# Editing a nanobody against a saccharopine dehydrogenase NADP binding domain-containing protein

The target is a saccharopine dehydrogenase NADP binding domain-containing protein from Bacillales.

Target sequence, possibly one domain of the protein: MMKQDIVVVGGYGHVGGQICKMLGDVYPGRVYAAGRRLEQAESFCQTMNGKVKPLQLTADESVDWQWLERTKLVIMCIDQESPAFARKCLMNGTHYMDISAKGSFLSQLEKLNAESCEATGVLSVGLALV

Starting nanobody, numbered sequentially along the chain: QVQLQESGGGLVQAGGSLRLSCAASGGTFSWYPVAWFRQAPGKAREFAAGIDDDGSRTDYEDSVKGRFTISRDNAKNTMYLQMNSLKPEDTAVYYCAAERTNTGGIKRDPEDYGYWGKGTQVTVSS

The predicted pose of the binder on its target:
Amino acid sequence: MMKQDIVVVGGYGHVGGQICKMLGDVYPGRVYAAGRRLEQAESFCQTMNGKVKPLQLTADESVDWQWLERTKLVIMCIDQESPAFARKCLMNGTHYMDISAKGSFLSQLEKLNAESCEATGVLSVGLALV
Amino acid sequence: QVQLQESGGGLVQAGGSLRLSCAASGGTFSWYPVAWFRQAPGKAREFAAGIDDDGSRTDYEDSVKGRFTISRDNAKNTMYLQMNSLKPEDTAVYYCAAERTNTGGIKRDPEDYGYWGKGTQVTVSS
């Protein structure tokens, strides 16, 4: 199975929504606005002319990770309390970009990168990418 | 809301083939995984085949694997079930269904499906 999808967690929020809009224009039909609130994800995607699709995720205690099989990149736009989600992405060969995490998360992500052979996690703080 | 309508059922002899269609209207068909369920007389409604939102992944109940092929055409808002090498035990009412949400996987439990067609009868004679 080829990994082609871009999943934006928090993708119907202010920052995530702008990311989804830009990526949806470039990769129509491969971008998912993901989060816990299905109705909000659907309302956002209604405005995207079919370029962005909703995905309901319950990341904290979810046992269903099948969506990662098609996912090339996860863009995380909400704070995470632990590295567990990023670990799942990287160990499944899914690249991970976190735009919400604080610098203390960087060391955890660097450890995960050292353990991964198929994918890379990066911390994209607006200040850290200077 | 998605509205679903099956067609293509009928009577066929064992070893024969049928192709079922499920036409969707009034919604966002391409956002959700869809599936065929079937209900034999006196039995519970059971998963037969499912396909994810973009058609890239499929799942089959063991007894139909290799004989049934699910597909979808999102441009036409239609899902299909090609049924080959039919057996009398395939006799059932076949239902088209769409998942209540997209969680990135294909669900086999009818409780995870929020939209259902009225069903189409398939009868396989020996």
């Amino acid at each position: 199975m080829m990994k082609q999808d871009i999943v934006v967690v928090g993708g119907y929020g202010h920052v995530g929504g702008q990311i989804c809009k830009m990526l949806g224009d470039v990769y129509p039909g491969r971008v998912y606005a993901a989060g816990r609130r299905l109705e909000q994800a659907e309302s956002f995607c209604q405005t995207m002319n079919g370029k962005v699709k909703p995905l309901q995720l319950t990341a904290d205690e979810s046992v269903d990770w099948q969506w990662l099989e098609r996912t090339k990149l996860v863009i995380m736009c909400i704070d995470q309390e632990s590295p567990a989600f990023a670990r799942k992405c990287l160990m499944n060969g899914t690249h991970y970009m976190d735009i919400s995490a604080k610098g203390s998360f960087l060391s955890q992500l660097e450890k995960l990168n050292a353990e991964s052979c198929e994918a890379t996690g990066v911390l994209s703080v607006g200040l850290a990418l200077v | 809301q998605v509205q679903l309508q099956e067609s293509g059922g009928g009577l066929v002899q064992a070893g024969g083939s049928l192709r079922l269609s499920c036409a969707a209207s009034g919604g966002t068909f391409s956002w959700y995984p869809v599936a065929w369920f079937r209900q034999a007389p006196g039995k519970a409604r059971e998963f037969a085949a499912g396909i994810d939102d973009d058609g890239s992944r499929t799942d089959y109940e063991d007894s139909v694997k290799g004989r049934f092929t699910i597909s979808r055409d999102n441009a036409k808002n239609t899902m299909y079930l090609q049924m080959n090498s039919l057996k009398p035990e395939d006799t059932a009412v076949y239902y088209c269904a769409a998942e209540r949400t997209n969680t990135g996987g294909i669900k086999r439990d009818p409780e995870d499906y929020g939209y259902w067609g009225k069903g189409t009868q398939v009868t396989v004679s020996s």

All structures and changes in binding described here are computed predictions, not measurements.

## Design 1: Gly105Thr

Gly105Thr, in CDR3, is predicted to be tolerated, with essentially no change from the starting baseline. Glycine only grazes the target's Asp64 and Gln66, whereas threonine rests against both. The binder's Arg57 also trades its hydrogen bond to the Gln66 backbone for another to the same residue. The added contact with this polar patch brings no clear benefit, and Gly105 stays.

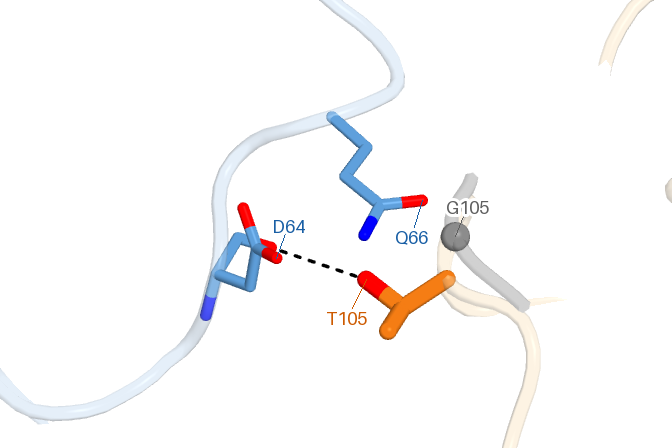
Gly105Thr beside the target's Asp64 and Gln66, with the old side chain in gray, the new one in orange and target residues in blue. In every panel, a dashed line is a polar contact in that particular model; only those that persist from model to model count as bonds in the text.

## Design 2: Trp31Asp

The calculation strongly disfavors Trp31Asp, in CDR1. Tryptophan lies across the target's Glu42, Cys45 and Gln46, all in a helix, and Lys53 and Pro54, in a strand. With aspartate, no reliable bound arrangement emerges. The likely cause is the loss of a broad packing surface, perhaps compounded by a negative charge near Glu42. Trp31 is retained.

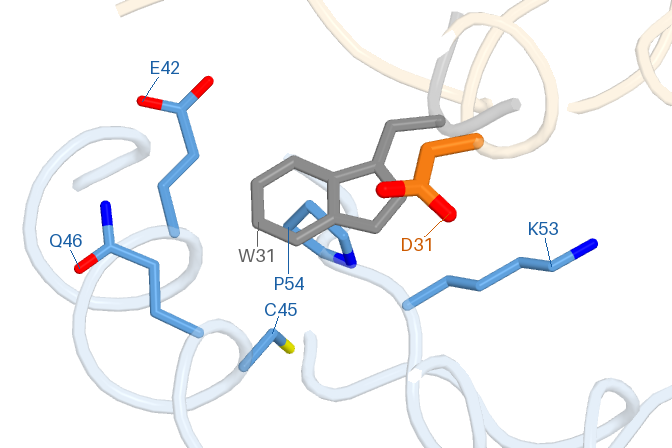
Trp31Asp with the target's Glu42, Cys45, Gln46, Lys53 and Pro54.

## Design 3: Ser30Leu

Ser30Leu, also in CDR1, is predicted to be severely damaging. Serine forms a hydrogen bond through its backbone to the target's Lys53, while the leucine variant cannot be placed on the target with confidence. Leucine has the same backbone groups, so its bulk may interfere indirectly, by changing how the loop sits. The baseline is unchanged.

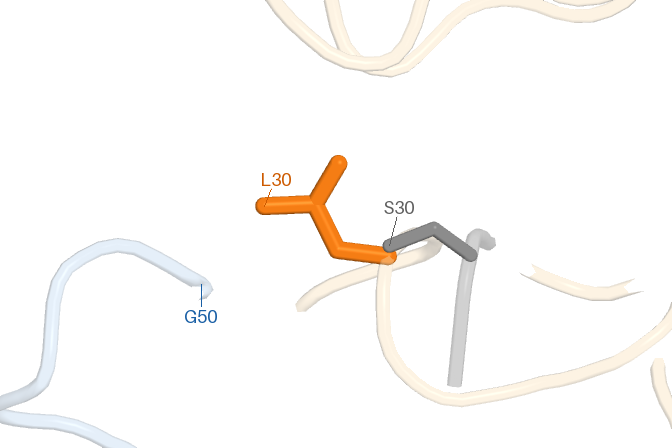
Ser30Leu near the target's Gly50.

## Design 4: Asp54Tyr

Predicted affinity decreases sharply with Asp54Tyr, in CDR2. Aspartate forms a salt bridge with the target's Arg70, although it also lies near the like-charged Asp5. Tyrosine gives up the bridge and leans on the target's Gly29 and Arg30 instead.

Hydrogen bonds disappear elsewhere too: from the binder's Arg57 to the Gln66 backbone, and from its Thr101 and Asn102 to Gln56. These scattered losses suggest that the ring shifts the whole binder. Asp54 is kept.

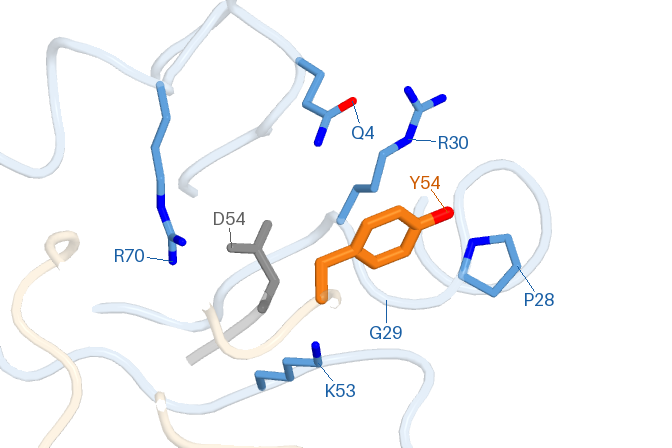
Asp54Tyr with the target's Gln4, Pro28, Gly29, Arg30, Lys53 and Arg70.

## Design 5: Ser30Arg

Ser30Arg is heavily disfavored by the calculation. The CDR1 backbone hydrogen bond to the target's Lys53 is lost, and arginine merely brushes Gly50 and Lys53. Charge repulsion could contribute, but neutral leucine is also damaging here, so a preference for a small side chain better fits both results. Ser30 remains.

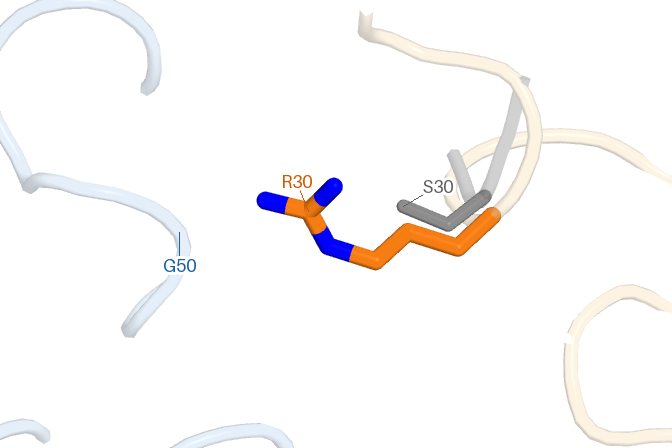
Ser30Arg near the target's Gly50.

## Design 6: Tyr32Arg

Tyr32Arg, in the binder's CDR1, is predicted to be advantageous. Tyrosine makes a hydrogen bond to the target's Glu42, and arginine replaces it with a salt bridge. Its positively charged guanidinium group can donate hydrogen bonds while also complementing the carboxylate's charge, which plausibly explains the gain. Meanwhile, the binder's Thr101 switches from hydrogen bonding with Gln56 to packing against it. This design becomes the baseline.

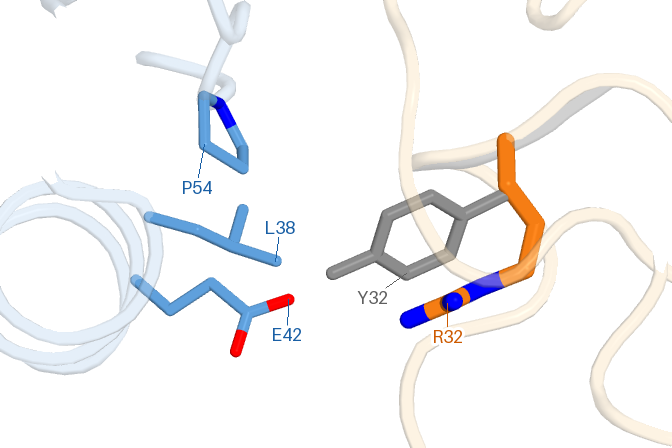
The binder's Tyr32Arg edit with the target's Leu38, Glu42 and Pro54.

## Design 7: Gly104Phe

With Gly104Phe, in CDR3, predicted affinity increases over the Arg32 baseline. Glycine contributes a backbone-to-backbone hydrogen bond with the target's Trp67. Phenylalanine loses that bond but settles against the target's Asp5, Val7, Tyr32 and Leu55, in strands, and Trp67 and Arg70, in a helix.

Much of this surface is aliphatic or aromatic, and glycine has no side chain with which to cover it. Burying a ring here appears to outweigh the lost bond. The baseline now carries Tyr32Arg/Gly104Phe.

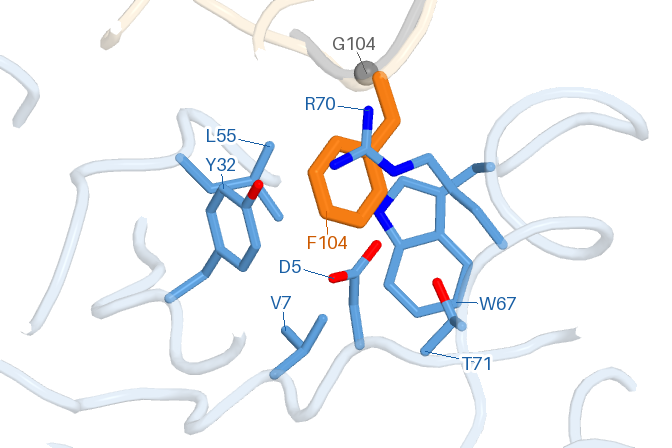
Gly104Phe among the target's Asp5, Val7, Tyr32, Leu55, Trp67, Arg70 and Thr71.

## Design 8: Thr103Ser

The calculation disfavors Thr103Ser, in CDR3. Both residues make only light contact with the target's Leu55, Gln56 and Trp67, so their direct contacts do not explain the difference. In CDR2, however, Asp53 stops packing against the target's Tyr32. Threonine's branched side chain may help hold the loop in a shape that seats the rest of the binder. Thr103 stays.

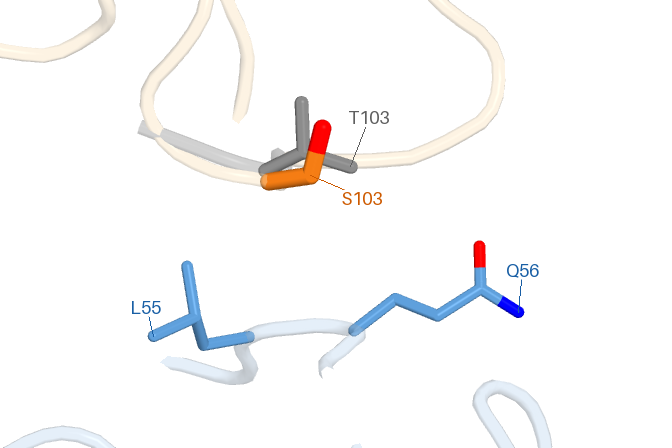
Thr103Ser beside the target's Leu55 and Gln56.

## Design 9: Phe104Leu

Phe104Leu causes a large decrease in predicted affinity. Leucine still meets the target's Tyr32, Leu55 and Trp67 but no longer packs against Asp5, Val7 or Arg70. Every binding loop is affected: Ser30 loses its backbone hydrogen bond to Lys53, Asp53 its packing with the target's Tyr32, and Asn102 its packing with Leu55.

Hydrophobic character alone therefore seems insufficient, and the site probably suits the reach and flat shape of a ring. Phe104 is retained.

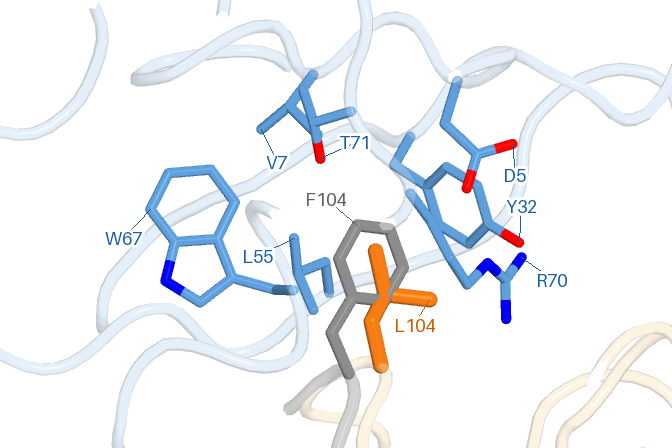
Phe104Leu among the target's Asp5, Val7, Tyr32, Leu55, Trp67, Arg70 and Thr71.

## Design 10: Thr103Tyr

Thr103Tyr is predicted to be highly damaging. Threonine sits lightly against the target's Leu55, Gln56 and Trp67, but tyrosine yields no dependable model of the complex. Sparse contact need not mean spare room: a ring at this point in CDR3 may crowd the target or distort the loop. The baseline stands.

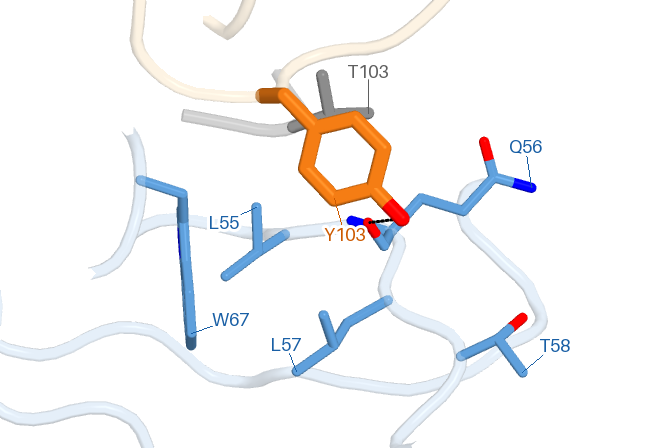
Thr103Tyr with the target's Leu55, Gln56, Leu57, Thr58 and Trp67.

## Design 11: Arg57Tyr

Predicted affinity is about the same after Arg57Tyr, in CDR2. Arginine packs against the target's Gln66, hydrogen bonds to its backbone and forms a salt bridge with Glu69, but it also lies near the positive Arg70. Tyrosine instead packs against Met1 and Arg70 and hydrogen bonds to Glu69. Relief of repulsion and new packing may offset the lost interactions. With no clear gain, the baseline keeps Arg57.

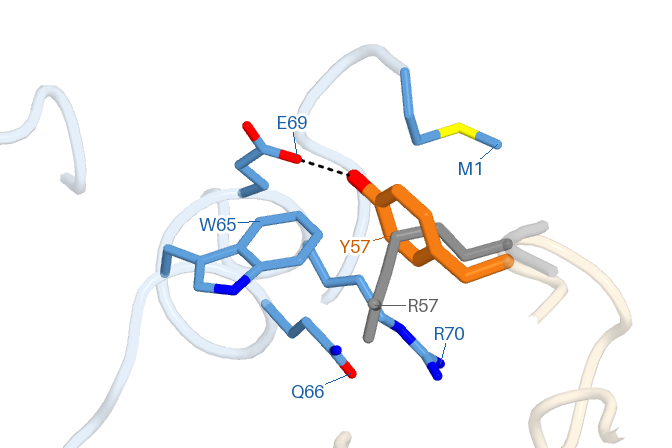
Arg57Tyr with the target's Met1, Trp65, Gln66, Glu69 and Arg70.

## Design 12: Asp53Ile

Asp53Ile, in CDR2, is strongly disfavored by the calculation. Aspartate forms salt bridges with the target's Lys53 and Arg70, and both packs against and hydrogen bonds to the target's Tyr32. Isoleucine preserves only the packing.

The binder also loses the Ser30 backbone bond to Lys53, along with the packing of Thr101 against Leu38 and of Asn102 against Leu55. A carboxylate between these basic target residues appears to anchor the interface in a way that a hydrocarbon cannot. Asp53 remains.

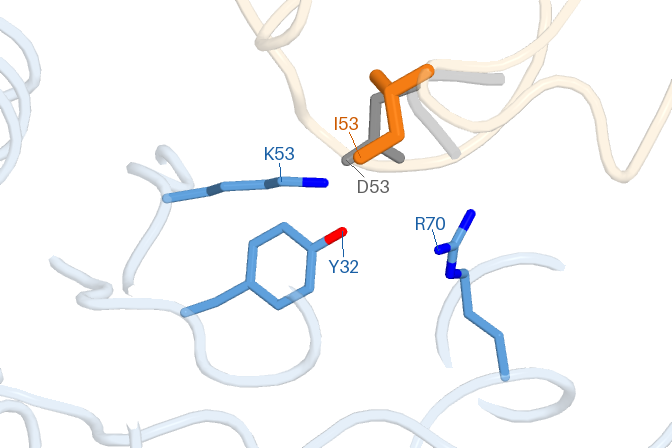
Asp53Ile with the target's Tyr32, Lys53 and Arg70.

## Design 13: Thr103Phe

Predicted affinity decreases steeply with Thr103Phe. As with tyrosine, the way this variant would bind is left unresolved, so no new contacts can be set against threonine's light touch on the target's Leu55, Gln56 and Trp67. Phenylalanine lacks tyrosine's hydroxyl, which points to the ring's bulk as the shared difficulty. Thr103 is kept.

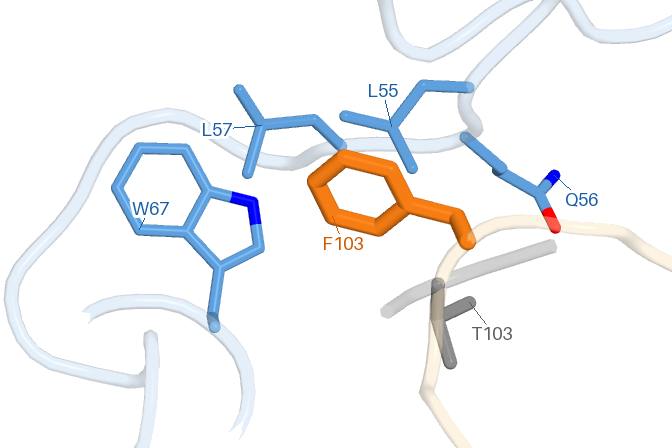
Thr103Phe laid onto the baseline's pose, with the target's Leu55, Gln56, Leu57 and Trp67.

## Design 14: Thr103Asn

Thr103Asn is predicted to be damaging, though less so than the aromatic edits at this position. Asparagine skims the same target residues as threonine, Leu55, Gln56 and Trp67, and the binder's Thr101 even regains a hydrogen bond to Gln56. These contacts do not account for the decline. Like serine, asparagine is small and polar but lacks threonine's branch next to the backbone, so shape may matter more than polarity. The baseline is unchanged.

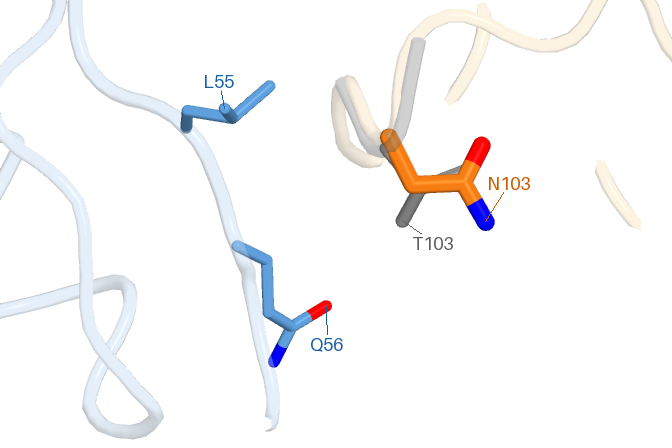
Thr103Asn beside the target's Leu55 and Gln56.

## Design 15: Asp54Trp

The calculation disfavors Asp54Trp by a wide margin. Tryptophan packs against the target's Gly29 and Lys53 and hydrogen bonds to the target's Tyr32, but it forfeits aspartate's salt bridge with Arg70. Both aromatic replacements at this CDR2 position remove the like-charge pairing with Asp5, and both fare poorly. A compact acid near Arg70 seems to be worth more than that relief and the new contacts together. Asp54 stays.

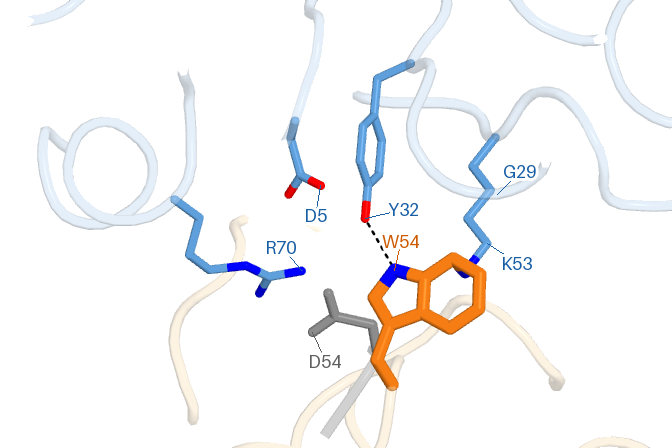
Asp54Trp with the target's Asp5, Gly29, Tyr32, Lys53 and Arg70.

## Design 16: Thr103Met

Thr103Met is predicted to be severely damaging. Where threonine lies just within reach of the target's Leu55, Gln56 and Trp67, methionine leaves the binder without a convincing placement. Methionine is flexible and not aromatic, so the problem apparently extends to large side chains more generally. Serine and asparagine cost less, but no replacement matches Thr103, which is retained.

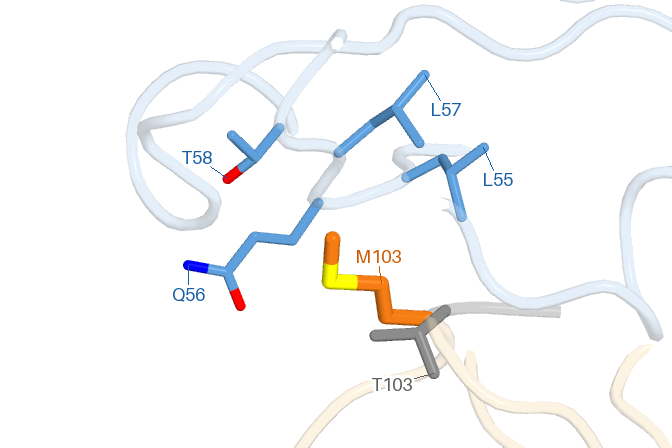
Thr103Met with the target's Leu55, Gln56, Leu57 and Thr58.

## Design 17: Asn102Tyr

For Asn102Tyr, in CDR3, predicted affinity decreases greatly. Asparagine packs against the target's Leu55 and shares a backbone-to-backbone hydrogen bond with Gln56. Tyrosine keeps that bond but turns toward Leu38, Glu42 and Pro54, packing against them and hydrogen bonding to Glu42.

Although the binder's Thr101 gains a hydrogen bond to Gln56, it loses its packing with Leu38. The binder's Arg32 also loses its salt bridge with Glu42, and Asp53 its packing with the target's Tyr32. The new ring seems to compete for a surface that its neighbors already use well. Asn102 remains.

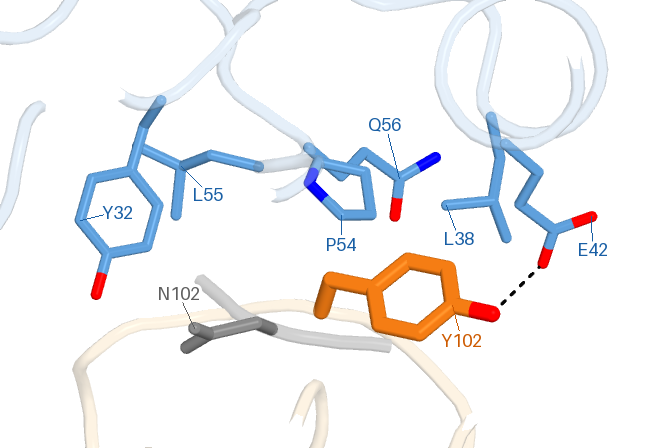
Asn102Tyr with the target's Tyr32, Leu38, Glu42, Pro54, Leu55 and Gln56.

## Design 18: Arg32Lys

Arg32Lys, in CDR1, is disfavored by the calculation. Both side chains form a salt bridge with the target's Glu42, so the contacts alone do not separate them. Arginine's longer reach and planar guanidinium may fit the carboxylate better than lysine's amino group does. Arg32 is kept.

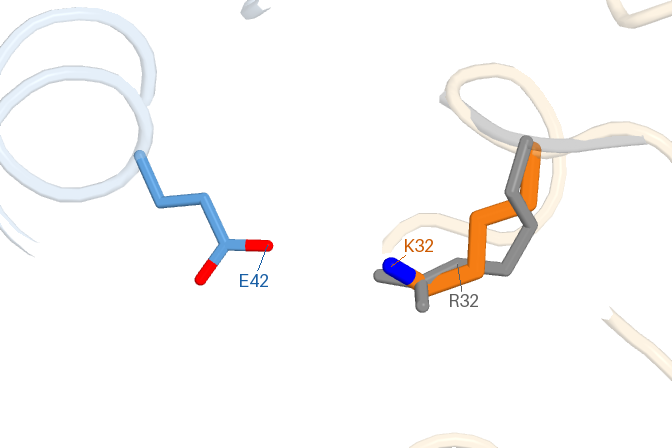
Arg32Lys with the target's Glu42.

## What the target wants from a binder

The best design overall is Tyr32Arg/Gly104Phe. It is predicted to bind better than the starting nanobody, and its interface is modelled with confidence.

Final sequence: QVQLQESGGGLVQAGGSLRLSCAASGGTFSWRPVAWFRQAPGKAREFAAGIDDDGSRTDYEDSVKGRFTISRDNAKNTMYLQMNSLKPEDTAVYYCAAERTNTFGIKRDPEDYGYWGKGTQVTVSS

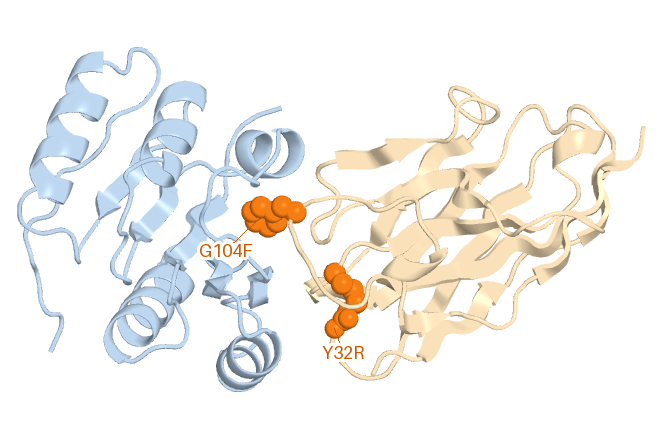
The whole final complex, with the target in pale blue, the binder in pale orange and the side chains that differ from the start as orange spheres.

In CDR1, the predictions favor a small residue at position 30, where serine's backbone bonds to the target's Lys53, and a broad tryptophan at 31, spanning helix and strand. At 32, arginine is the preferred partner for the target's Glu42, ahead of both tyrosine and lysine.

In CDR2, they favor acidic side chains facing the target's Lys53 and Arg70. Asp53 bridges to both, while Asp54 and the unedited Asp52 pair with Arg70. Position 57 is more permissive, accepting arginine or tyrosine beside the target's Glu69.

In CDR3, they favor phenylalanine at 104, against the target's Val7, Tyr32, Leu55 and Trp67 and the flanking Asp5 and Arg70. The residues before it are best left compact: Asn102, with its backbone bond to Gln56, and Thr103, which matters despite its slight contact. Position 105 accepts glycine or threonine.

The predictions argue against shrinking the rings at 31 and 104, replacing the acids at 53 and 54 with hydrophobic or aromatic residues, and adding bulk at 30, 102 or 103. New contacts appear to help when they complement the target's charge or cover an open nonpolar surface without displacing the interactions around them.